# Fitting a helical minibinder to a DUF3888 protein

How does a binder cover a surface where oily side chains lie among charged groups and exposed backbone? That is the problem posed by this site on the DUF3888 domain-containing protein from the Bacillus cereus group. All structures and outcomes here are computed predictions, not laboratory measurements.

Target sequence: MIRYLPFILESTDNKLFMCERITDIKRLGGNNRQHELTIEVVTFEQAHSPPYNLIRITLTDPPPEEIKVTNVKRKENLSIQQLNKHCRK

Starting binder, 93 residues: GLYEELQKIIKEYQKGHRKYRRNMSKLRRKIRKNPGSLKYRRKLNRNKRRFRRFLKKIKNKLKKFKKKKGAKPYLYEIGVLQRILSSDEDELQ

The predicted pose of the binder on its target:
Amino acid sequence: MIRYLPFILESTDNKLFMCERITDIKRLGGNNRQHELTIEVVTFEQAHSPPYNLIRITLTDPPPEEIKVTNVKRKENLSIQQLNKHCRK
Amino acid sequence: GLYEELQKIIKEYQKGHRKYRRNMSKLRRKIRKNPGSLKYRRKLNRNKRRFRRFLKKIKNKLKKFKKKKGAKPYLYEIGVLQRILSSDEDELQ
Repeated sequence: MIRYLPFILESTDNKLFMCERITDIKRLGGNNRQHELTIEVVTFEQAHSPPYNLIRITLTDPPPEEIKVTNVKRKENLSIQQLNKHCRK
Repeated sequence: GLYEELQKIIKEYQKGHRKYRRNMSKLRRKIRKNPGSLKYRRKLNRNKRRFRRFLKKIKNKLKKFKKKKGAKPYLYEIGVLQRILSSDEDELQ
């Protein structure tokens, strides 16, 4: 997860985030080191304030090539119940 | 206010990170076209050193921000940024 944090920040329009999860990992082609990941985070406003948005990020990690964000989807304005469910491990 | 100050730090970081990534992308392409080039490998290492110094600057600004009165509500935000800076530092090793 730590490796992807700078690219997550770029994808959230500089909004800070919490509850980072890797929800899917796929191997790309025949290369064991190349992967596609789906990551979900929850963004918040100043001092952890709402609205809370769920951001789903798809990125490729294809060494020796650069990490690339390939898709970003947003679910805006999570309810408290949705937030708690997502952030529970 | 303090939140606007934190947002300025975030924006400064993003500008520096995008510049570093653009320069690295250009240099990697040139090295692929000329793999034995000491010139481009030296430029790549110089770019890494410049970014390392930049990260130290951002890190210091964040440390000063953390010490200010009223920073307590933003401790989680500071922690996220500190993890992001650590990610970049690990990649430079």

Target residues are identified as such, and all others belong to the binder. Each design is built on, and compared with, the best design so far. Its replacements carry forward only if it improves on that design.

## The target's loops and the neighbouring helix

Problem: Is the Gln7Arg and Asp88Met design a poorer binder than the starting design?

Solution: Yes, it is predicted to be far poorer. Gln7 in helix 1 only grazes target Asn14, as Asp88 in helix 3 does target Pro6, yet the new design cannot be placed reliably. Such slight contacts do not explain the loss.

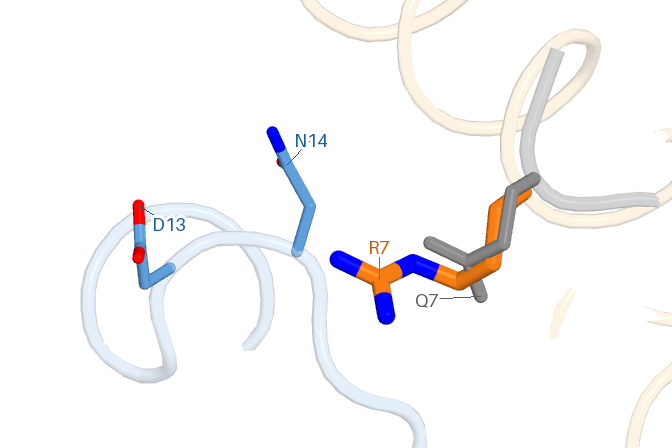
Gln7Arg beside target Asp13 and Asn14, with the old side chain gray, the new one orange and target residues blue. These views use one predicted model apiece and draw its polar contacts as dashes; the discussion ignores those that don't recur across predictions.

Problem: Can the Glu77Val design out-bind the best design so far?

Solution: No, its predicted binding falls far short. Glu77 in helix 3 rests against target Leu16 and Phe44 and hydrogen-bonds to the backbone of target Ala47 and His48. With valine, no dependable complex emerges. Branching close to the backbone may suit this spot poorly.

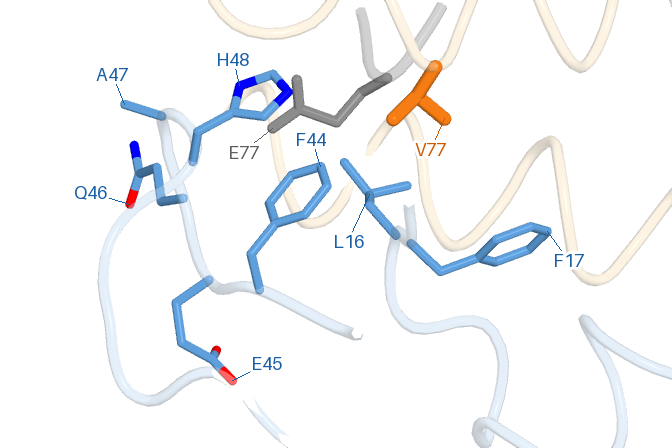
Glu77Val among target Leu16, Phe44, Ala47 and His48.

Problem: If we make Arg18Leu and Leu81Val, do we lose affinity?

Solution: Yes, predicted affinity falls sharply, and the binder's placement becomes uncertain. Arg18 in helix 1 only brushes target Glu10, while Leu81 in helix 3 lies against target Leu16. Valine may be too short there, but neither replacement is tested alone.

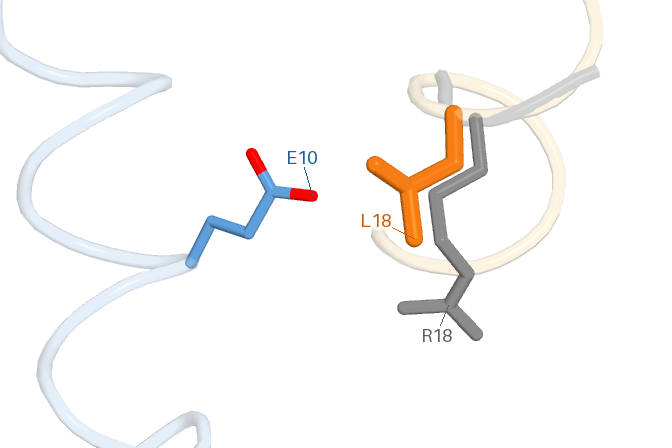
Arg18Leu near target Glu10, laid onto the earlier design's pose.

Problem: Are Gln14Ile and Tyr74Arg likely to hurt the interaction?

Solution: Yes, they are predicted to hurt it. In helix 1, Ile14 keeps contact with target Leu9 and adds target Glu10, but cannot make glutamine's hydrogen bond to target Asn14. In helix 3, Arg74 hardly reaches target Gln46 and Ala47, which tyrosine covers. Glu77 also loses its bond to target His48. These losses apparently outweigh new packing between Arg18 and target Glu10.

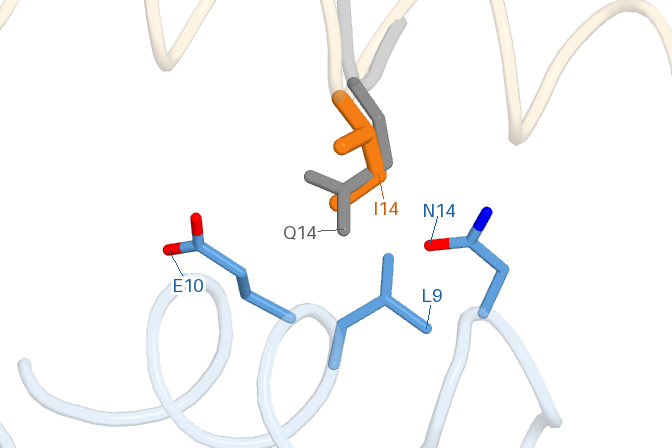
Gln14Ile with target Leu9, Glu10 and Asn14.

Problem: True or false: Ile10Tyr, Arg21Tyr and Glu77Thr together strengthen binding.

Solution: False; predicted binding gets much weaker, with no trustworthy arrangement. In helix 1, Ile10 ordinarily meets target Asn14 and Leu16, and Arg21 meets target Phe7. Threonine replaces the loop-binding Glu77 and branches like valine, but any of the three could be responsible.

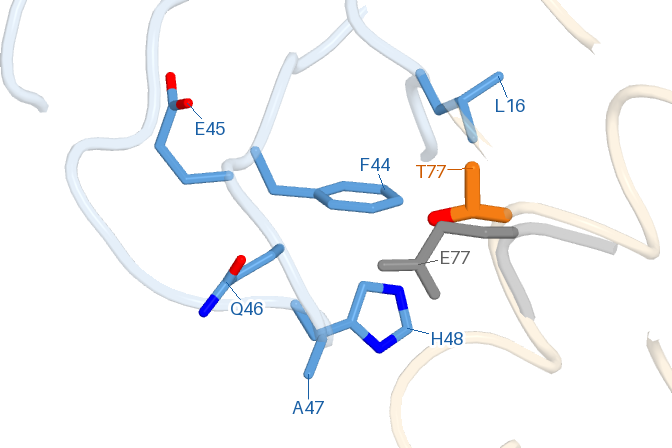
Glu77Thr near target Phe44, Ala47 and His48, overlaid on the earlier pose.

Problem: Is the Val80Met and Leu81Thr design a poorer binder than the best design so far?

Solution: Yes, far poorer by prediction, and its position is unresolved. Both original helix 3 residues press against target Leu16, and Val80 also meets target Phe17. Lengthening one while making the other small and polar may spoil this hydrophobic fit.

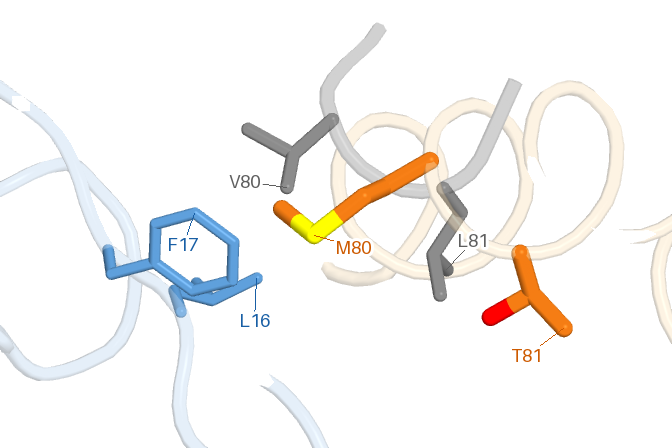
Val80Met and Leu81Thr opposite target Leu16 and Phe17.

## Around target Pro6, Leu16 and Phe44

Problem: Can the His17Trp design out-bind the best design so far?

Solution: Yes, it is predicted to, and Trp17 carries forward. Histidine in helix 1 scarcely reaches target Pro6, whereas tryptophan covers target Pro6, Phe7 and Glu10. Its larger ring probably buries more of this partly nonpolar helix face. Arg21 gains a hydrogen bond to the backbone of target Ile67, although Gln14 loses its packing against target Leu9.

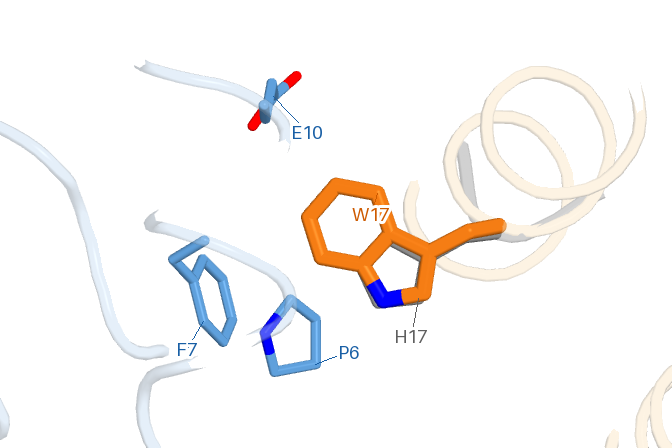
His17Trp with target Pro6, Phe7 and Glu10.

Problem: If we make Ile10Tyr and Leu81Thr, do we lose affinity?

Solution: Yes, computed affinity drops steeply, leaving no reliable complex. Ile10 nestles among target Leu9, Asn14 and Leu16, while Leu81 now lacks a consistent target contact. Tyrosine may be too bulky, though threonine could also unsettle helix 3.

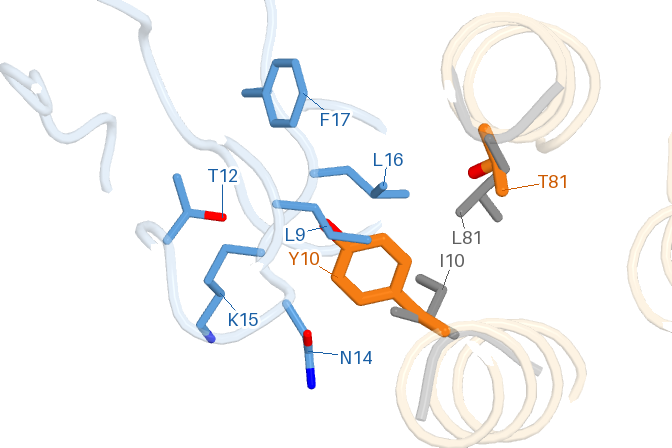
Ile10Tyr and Leu81Thr near target Leu9, Asn14 and Leu16, overlaid on the earlier pose.

Problem: Are Arg21Ala and Arg83Asp likely to hurt the interaction?

Solution: Yes, severe harm is predicted, with no clear binding position. Arg21 contacts target Phe7, forms a salt bridge with target Glu10 and bonds to the backbone of target Ile67. Arg83 in helix 3 pairs with target Glu20. Alanine cannot supply those contacts, and aspartate may repel the glutamate.

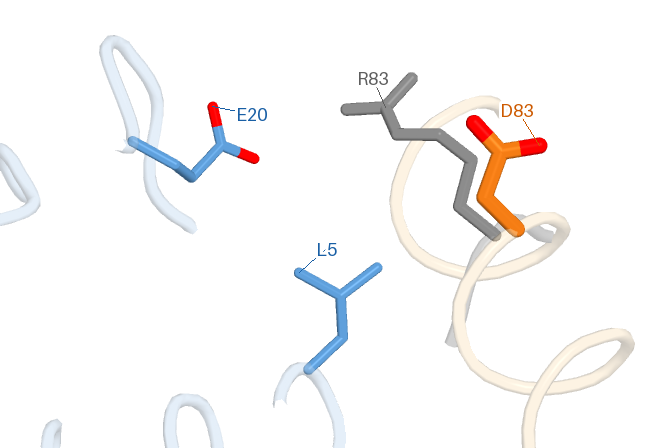
Arg83Asp near target Leu5 and Glu20, overlaid on the earlier pose.

Problem: True or false: Tyr20Phe with Glu77Pro strengthens binding.

Solution: True, predicted binding improves, and both are kept. Position 20 in helix 1 has no lasting target contact either way. Pro77 gives up glutamate's contact with target Leu16 and its backbone hydrogen bond, sitting against target Phe44 and Ala47. Its compact ring may suit this loop, though its effect is not isolated. Tyr3 gains a hydrogen bond to target Glu45, and Glu91 settles against target Arg3.

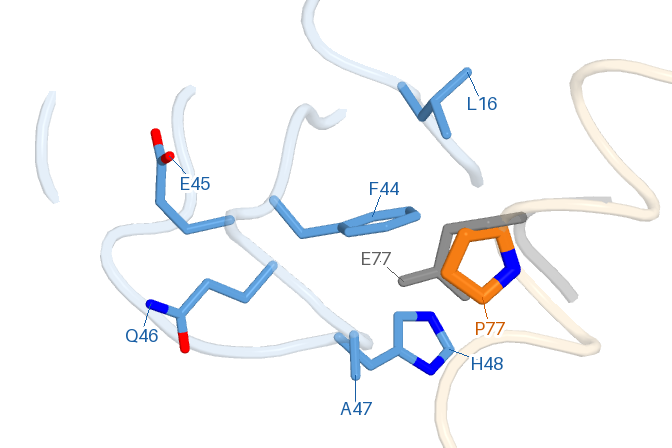
Glu77Pro with target Leu16, Phe44 and Ala47.

## The target's N-terminal helix and acidic loop

Problem: Is the Ser87Gly and Glu91His design a poorer binder than the best design so far?

Solution: Yes, it is modelled as far poorer, without a credible placement. In helix 3, Ser87 touches target Ile2 and Pro6 and hydrogen-bonds to the former's backbone. Glu91 forms a salt bridge with target Arg3. Mostly neutral histidine would forfeit that pairing, which may contribute.

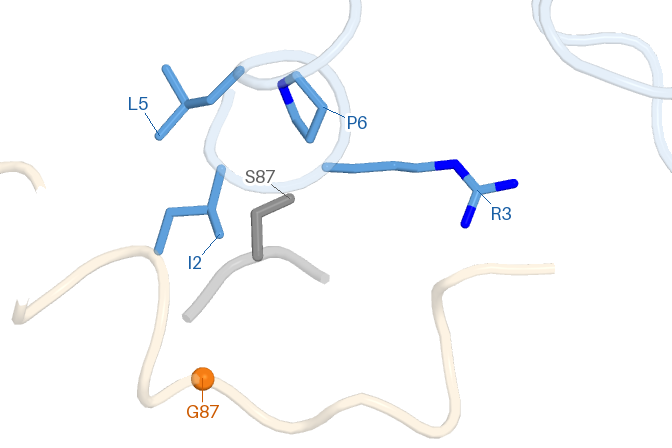
Ser87Gly near target Ile2, Arg3 and Pro6, overlaid on the earlier pose.

Problem: Can a design with Met24Gln, Ser87Gly and Asp88Ala out-bind the best design so far?

Solution: Yes, by prediction it can, and all three carry forward. Position 24 in helix 1 loses a faint contact with target Glu66, Gly87 loses serine's hydrogen bond, and position 88 still only skims target Pro6. None of this explains the gain.

Elsewhere, Gln14 bonds to the backbone of target Leu9, Trp17 bonds to target Glu10, and Glu91 shifts its packing from target Arg3 to target Phe7. Tyr3 loses its bond to target Glu45, and Gln14 its packing against target Glu10. Glycine is evidently tolerated here, casting suspicion on Glu91His in the previous design.

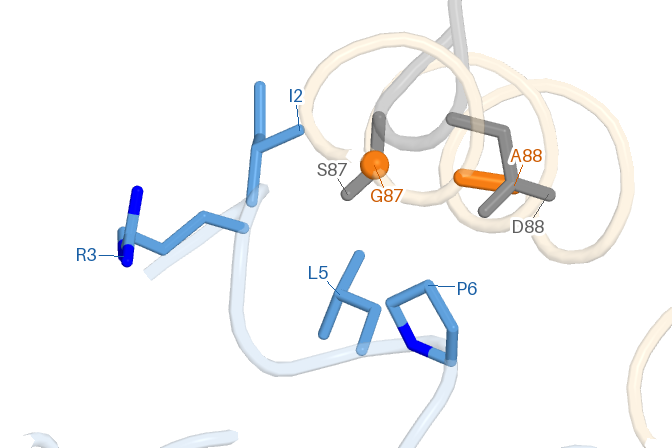
Ser87Gly and Asp88Ala with target Ile2, Arg3 and Pro6.

Problem: If we make Gln7Met, Gln14Ala and Ser86Asn, do we lose affinity?

Solution: No, predicted affinity is roughly kept. Position 7 still grazes target Asn14, and position 86 in helix 3 still grazes target Ile2. Ala14 loses glutamine's packing and hydrogen bonds with target Leu9 and Asn14, suggesting that these are dispensable here.

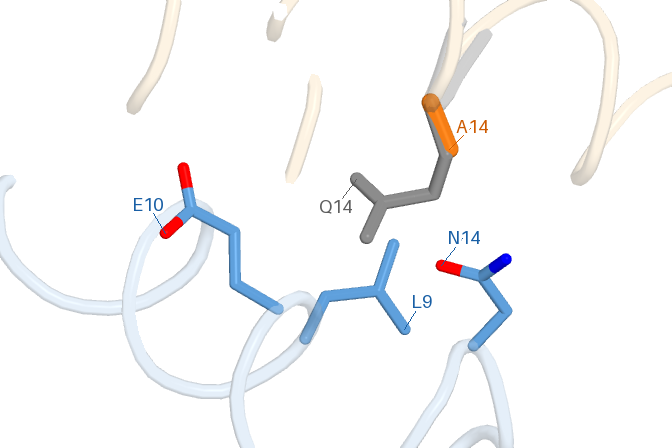
Gln14Ala with target Leu9, Glu10 and Asn14.

Problem: Is Ser25Lys likely to hurt the interaction?

Solution: No, it is expected to stay about the same. Ser25 in helix 1 hydrogen-bonds to target Glu66, which lysine only brushes. Attraction between opposite charges may offset the lost bond.

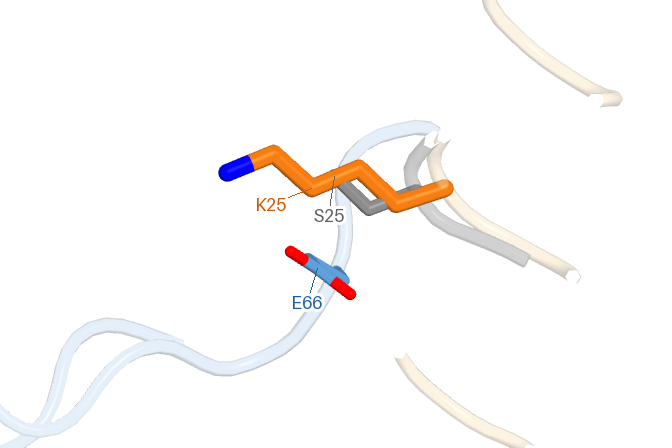
Ser25Lys beside target Glu66.

## Binder helix 2 and the contact faces of helices 1 and 3

Problem: True or false: Lys43Arg with Phe65Tyr strengthens binding.

Solution: False; predicted binding is essentially unchanged. Both are conservative replacements in helix 2, and neither position engages the target consistently before or after.

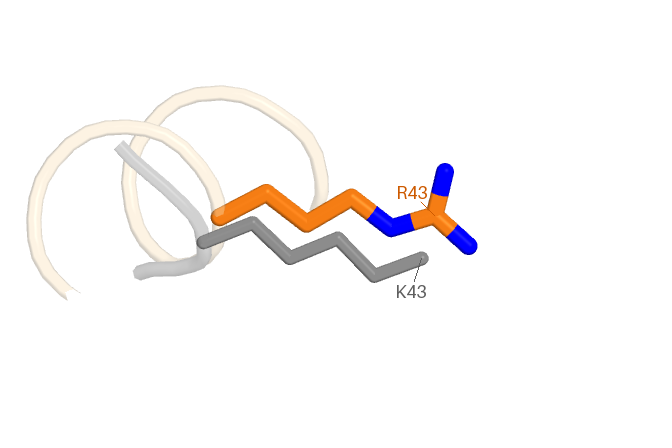
Lys43Arg, with no target residue near enough to draw.

Problem: Is the Ile10Thr and Trp17Arg design a poorer binder than the best design so far?

Solution: Yes, it is predicted to be much poorer, with no convincing bound arrangement. Ile10 fits against target Asn14 and Leu16, while Trp17 spans target Pro6, Phe7 and Glu10. Polar replacements probably sacrifice hydrophobic burial, though their separate costs are unknown.

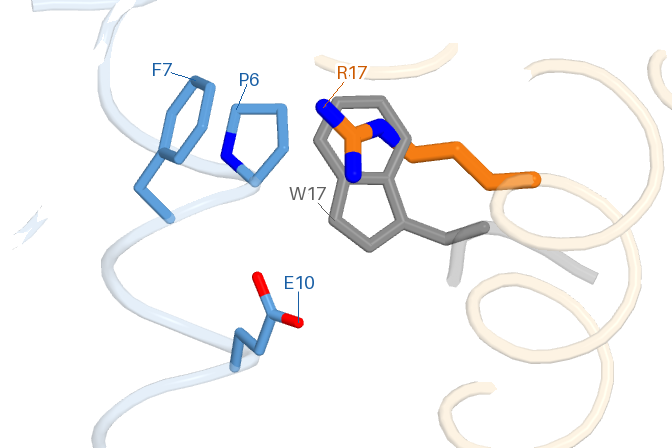
Trp17Arg with target Pro6, Phe7 and Glu10.

Problem: Can the Tyr13His and Ala88Met design out-bind the best design so far?

Solution: No, it falls far short in the prediction. Tyr13 in helix 1 leans on target Leu9, which histidine hardly reaches, and Gln14 loses its bond to that residue's backbone. Met88 makes fuller contact with target Pro6. Uncovering the leucine may be costly, but both designs containing Met88 fare badly, so either replacement could matter.

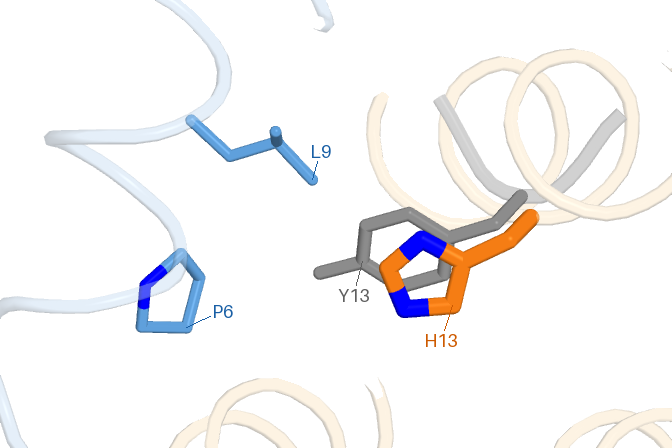
Tyr13His with target Pro6 and Leu9.

Problem: If we make Tyr3Phe and Asp90Glu, do we lose affinity?

Solution: No, computed affinity holds about level. Phe3 in helix 1 lies against target Gln46 as tyrosine does, suggesting that the ring suffices. In helix 3, the longer Glu90 turns a glancing contact with target Arg3 into packing, without a net benefit.

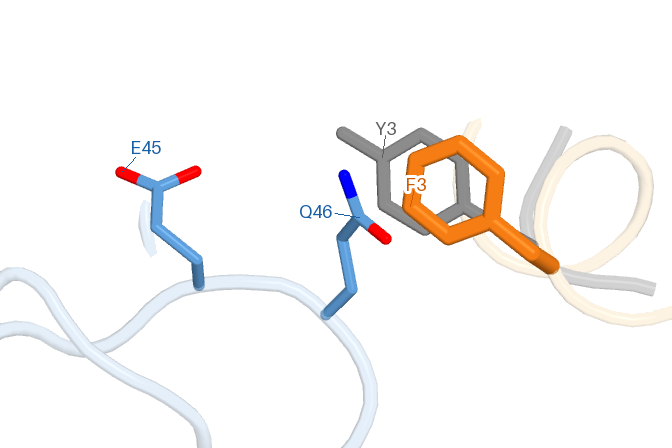
Tyr3Phe with target Glu45 and Gln46.

Problem: Are Pro73Lys and Asp90Leu likely to hurt the interaction?

Solution: No, they are predicted to help, and both are kept. Position 73 in helix 3 only skims target Ala47 either way. Leu90 lies against target Arg3, which aspartate merely grazes, and Tyr3 gains a hydrogen bond to the backbone of target Gln46. Leucine may cover arginine's nonpolar stem, but removing proline could also help.

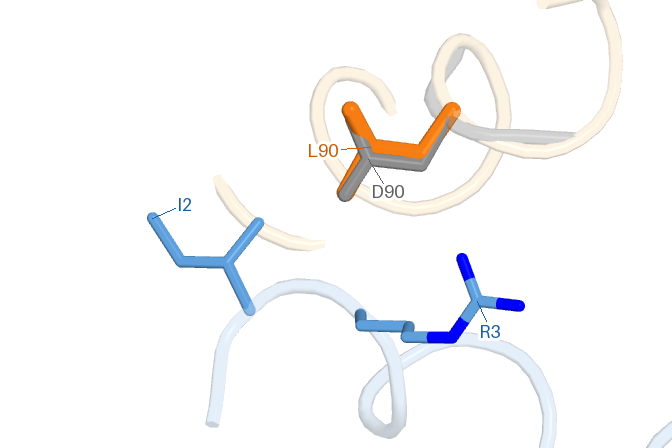
Asp90Leu with target Ile2 and Arg3.

## The whole interface

The overall best design carries His17Trp, Tyr20Phe, Met24Gln, Pro73Lys, Glu77Pro, Ser87Gly, Asp88Ala and Asp90Leu. It is predicted to bind far better than the start, and its interface is modelled with confidence.

Final sequence: GLYEELQKIIKEYQKGWRKFRRNQSKLRRKIRKNPGSLKYRRKLNRNKRRFRRFLKKIKNKLKKFKKKKGAKKYLYPIGVLQRILSGAELELQ

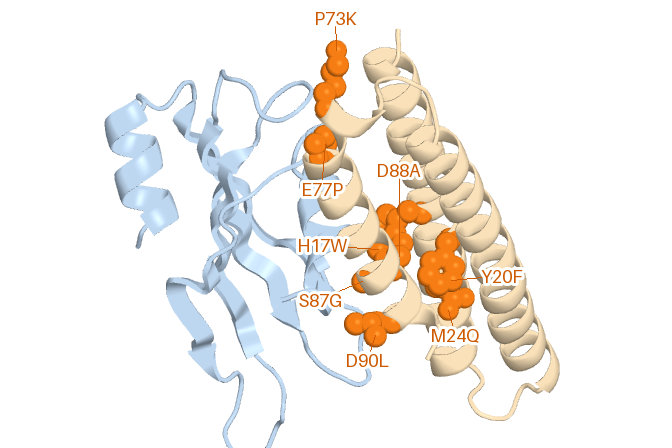
The final complex, with the target pale blue, the binder pale orange and side chains that differ from the start as orange spheres.

The predictions favor nonpolar cover for the target's N-terminal helix. The clearest case is a large aromatic at position 17, over target Pro6 and Phe7, since His17Trp is the only improvement made alone. Tyr13 and Ile84 cover target Leu9, and Leu90 meets target Arg3. At the loops, the favored design puts aliphatic Ile10 and Val80 against target Leu16, and surrounds the stretch from target Phe44 to His48 with compact Pro77 and aromatic rings at positions 3, 74 and 76. Positive charges meet the acidic residues: Arg21 pairs with target Glu10 and Glu66, Arg32 with target Glu65, and Arg83 with target Glu20.

The predictions disfavor valine at position 77. With less certainty, because the replacements come in combinations, they also argue against threonine there, tyrosine or threonine at 10, histidine at 13 or 91, arginine at 17 or 74, methionine at 80 or 88, shortening Leu81, and removing the arginines at 21 and 83.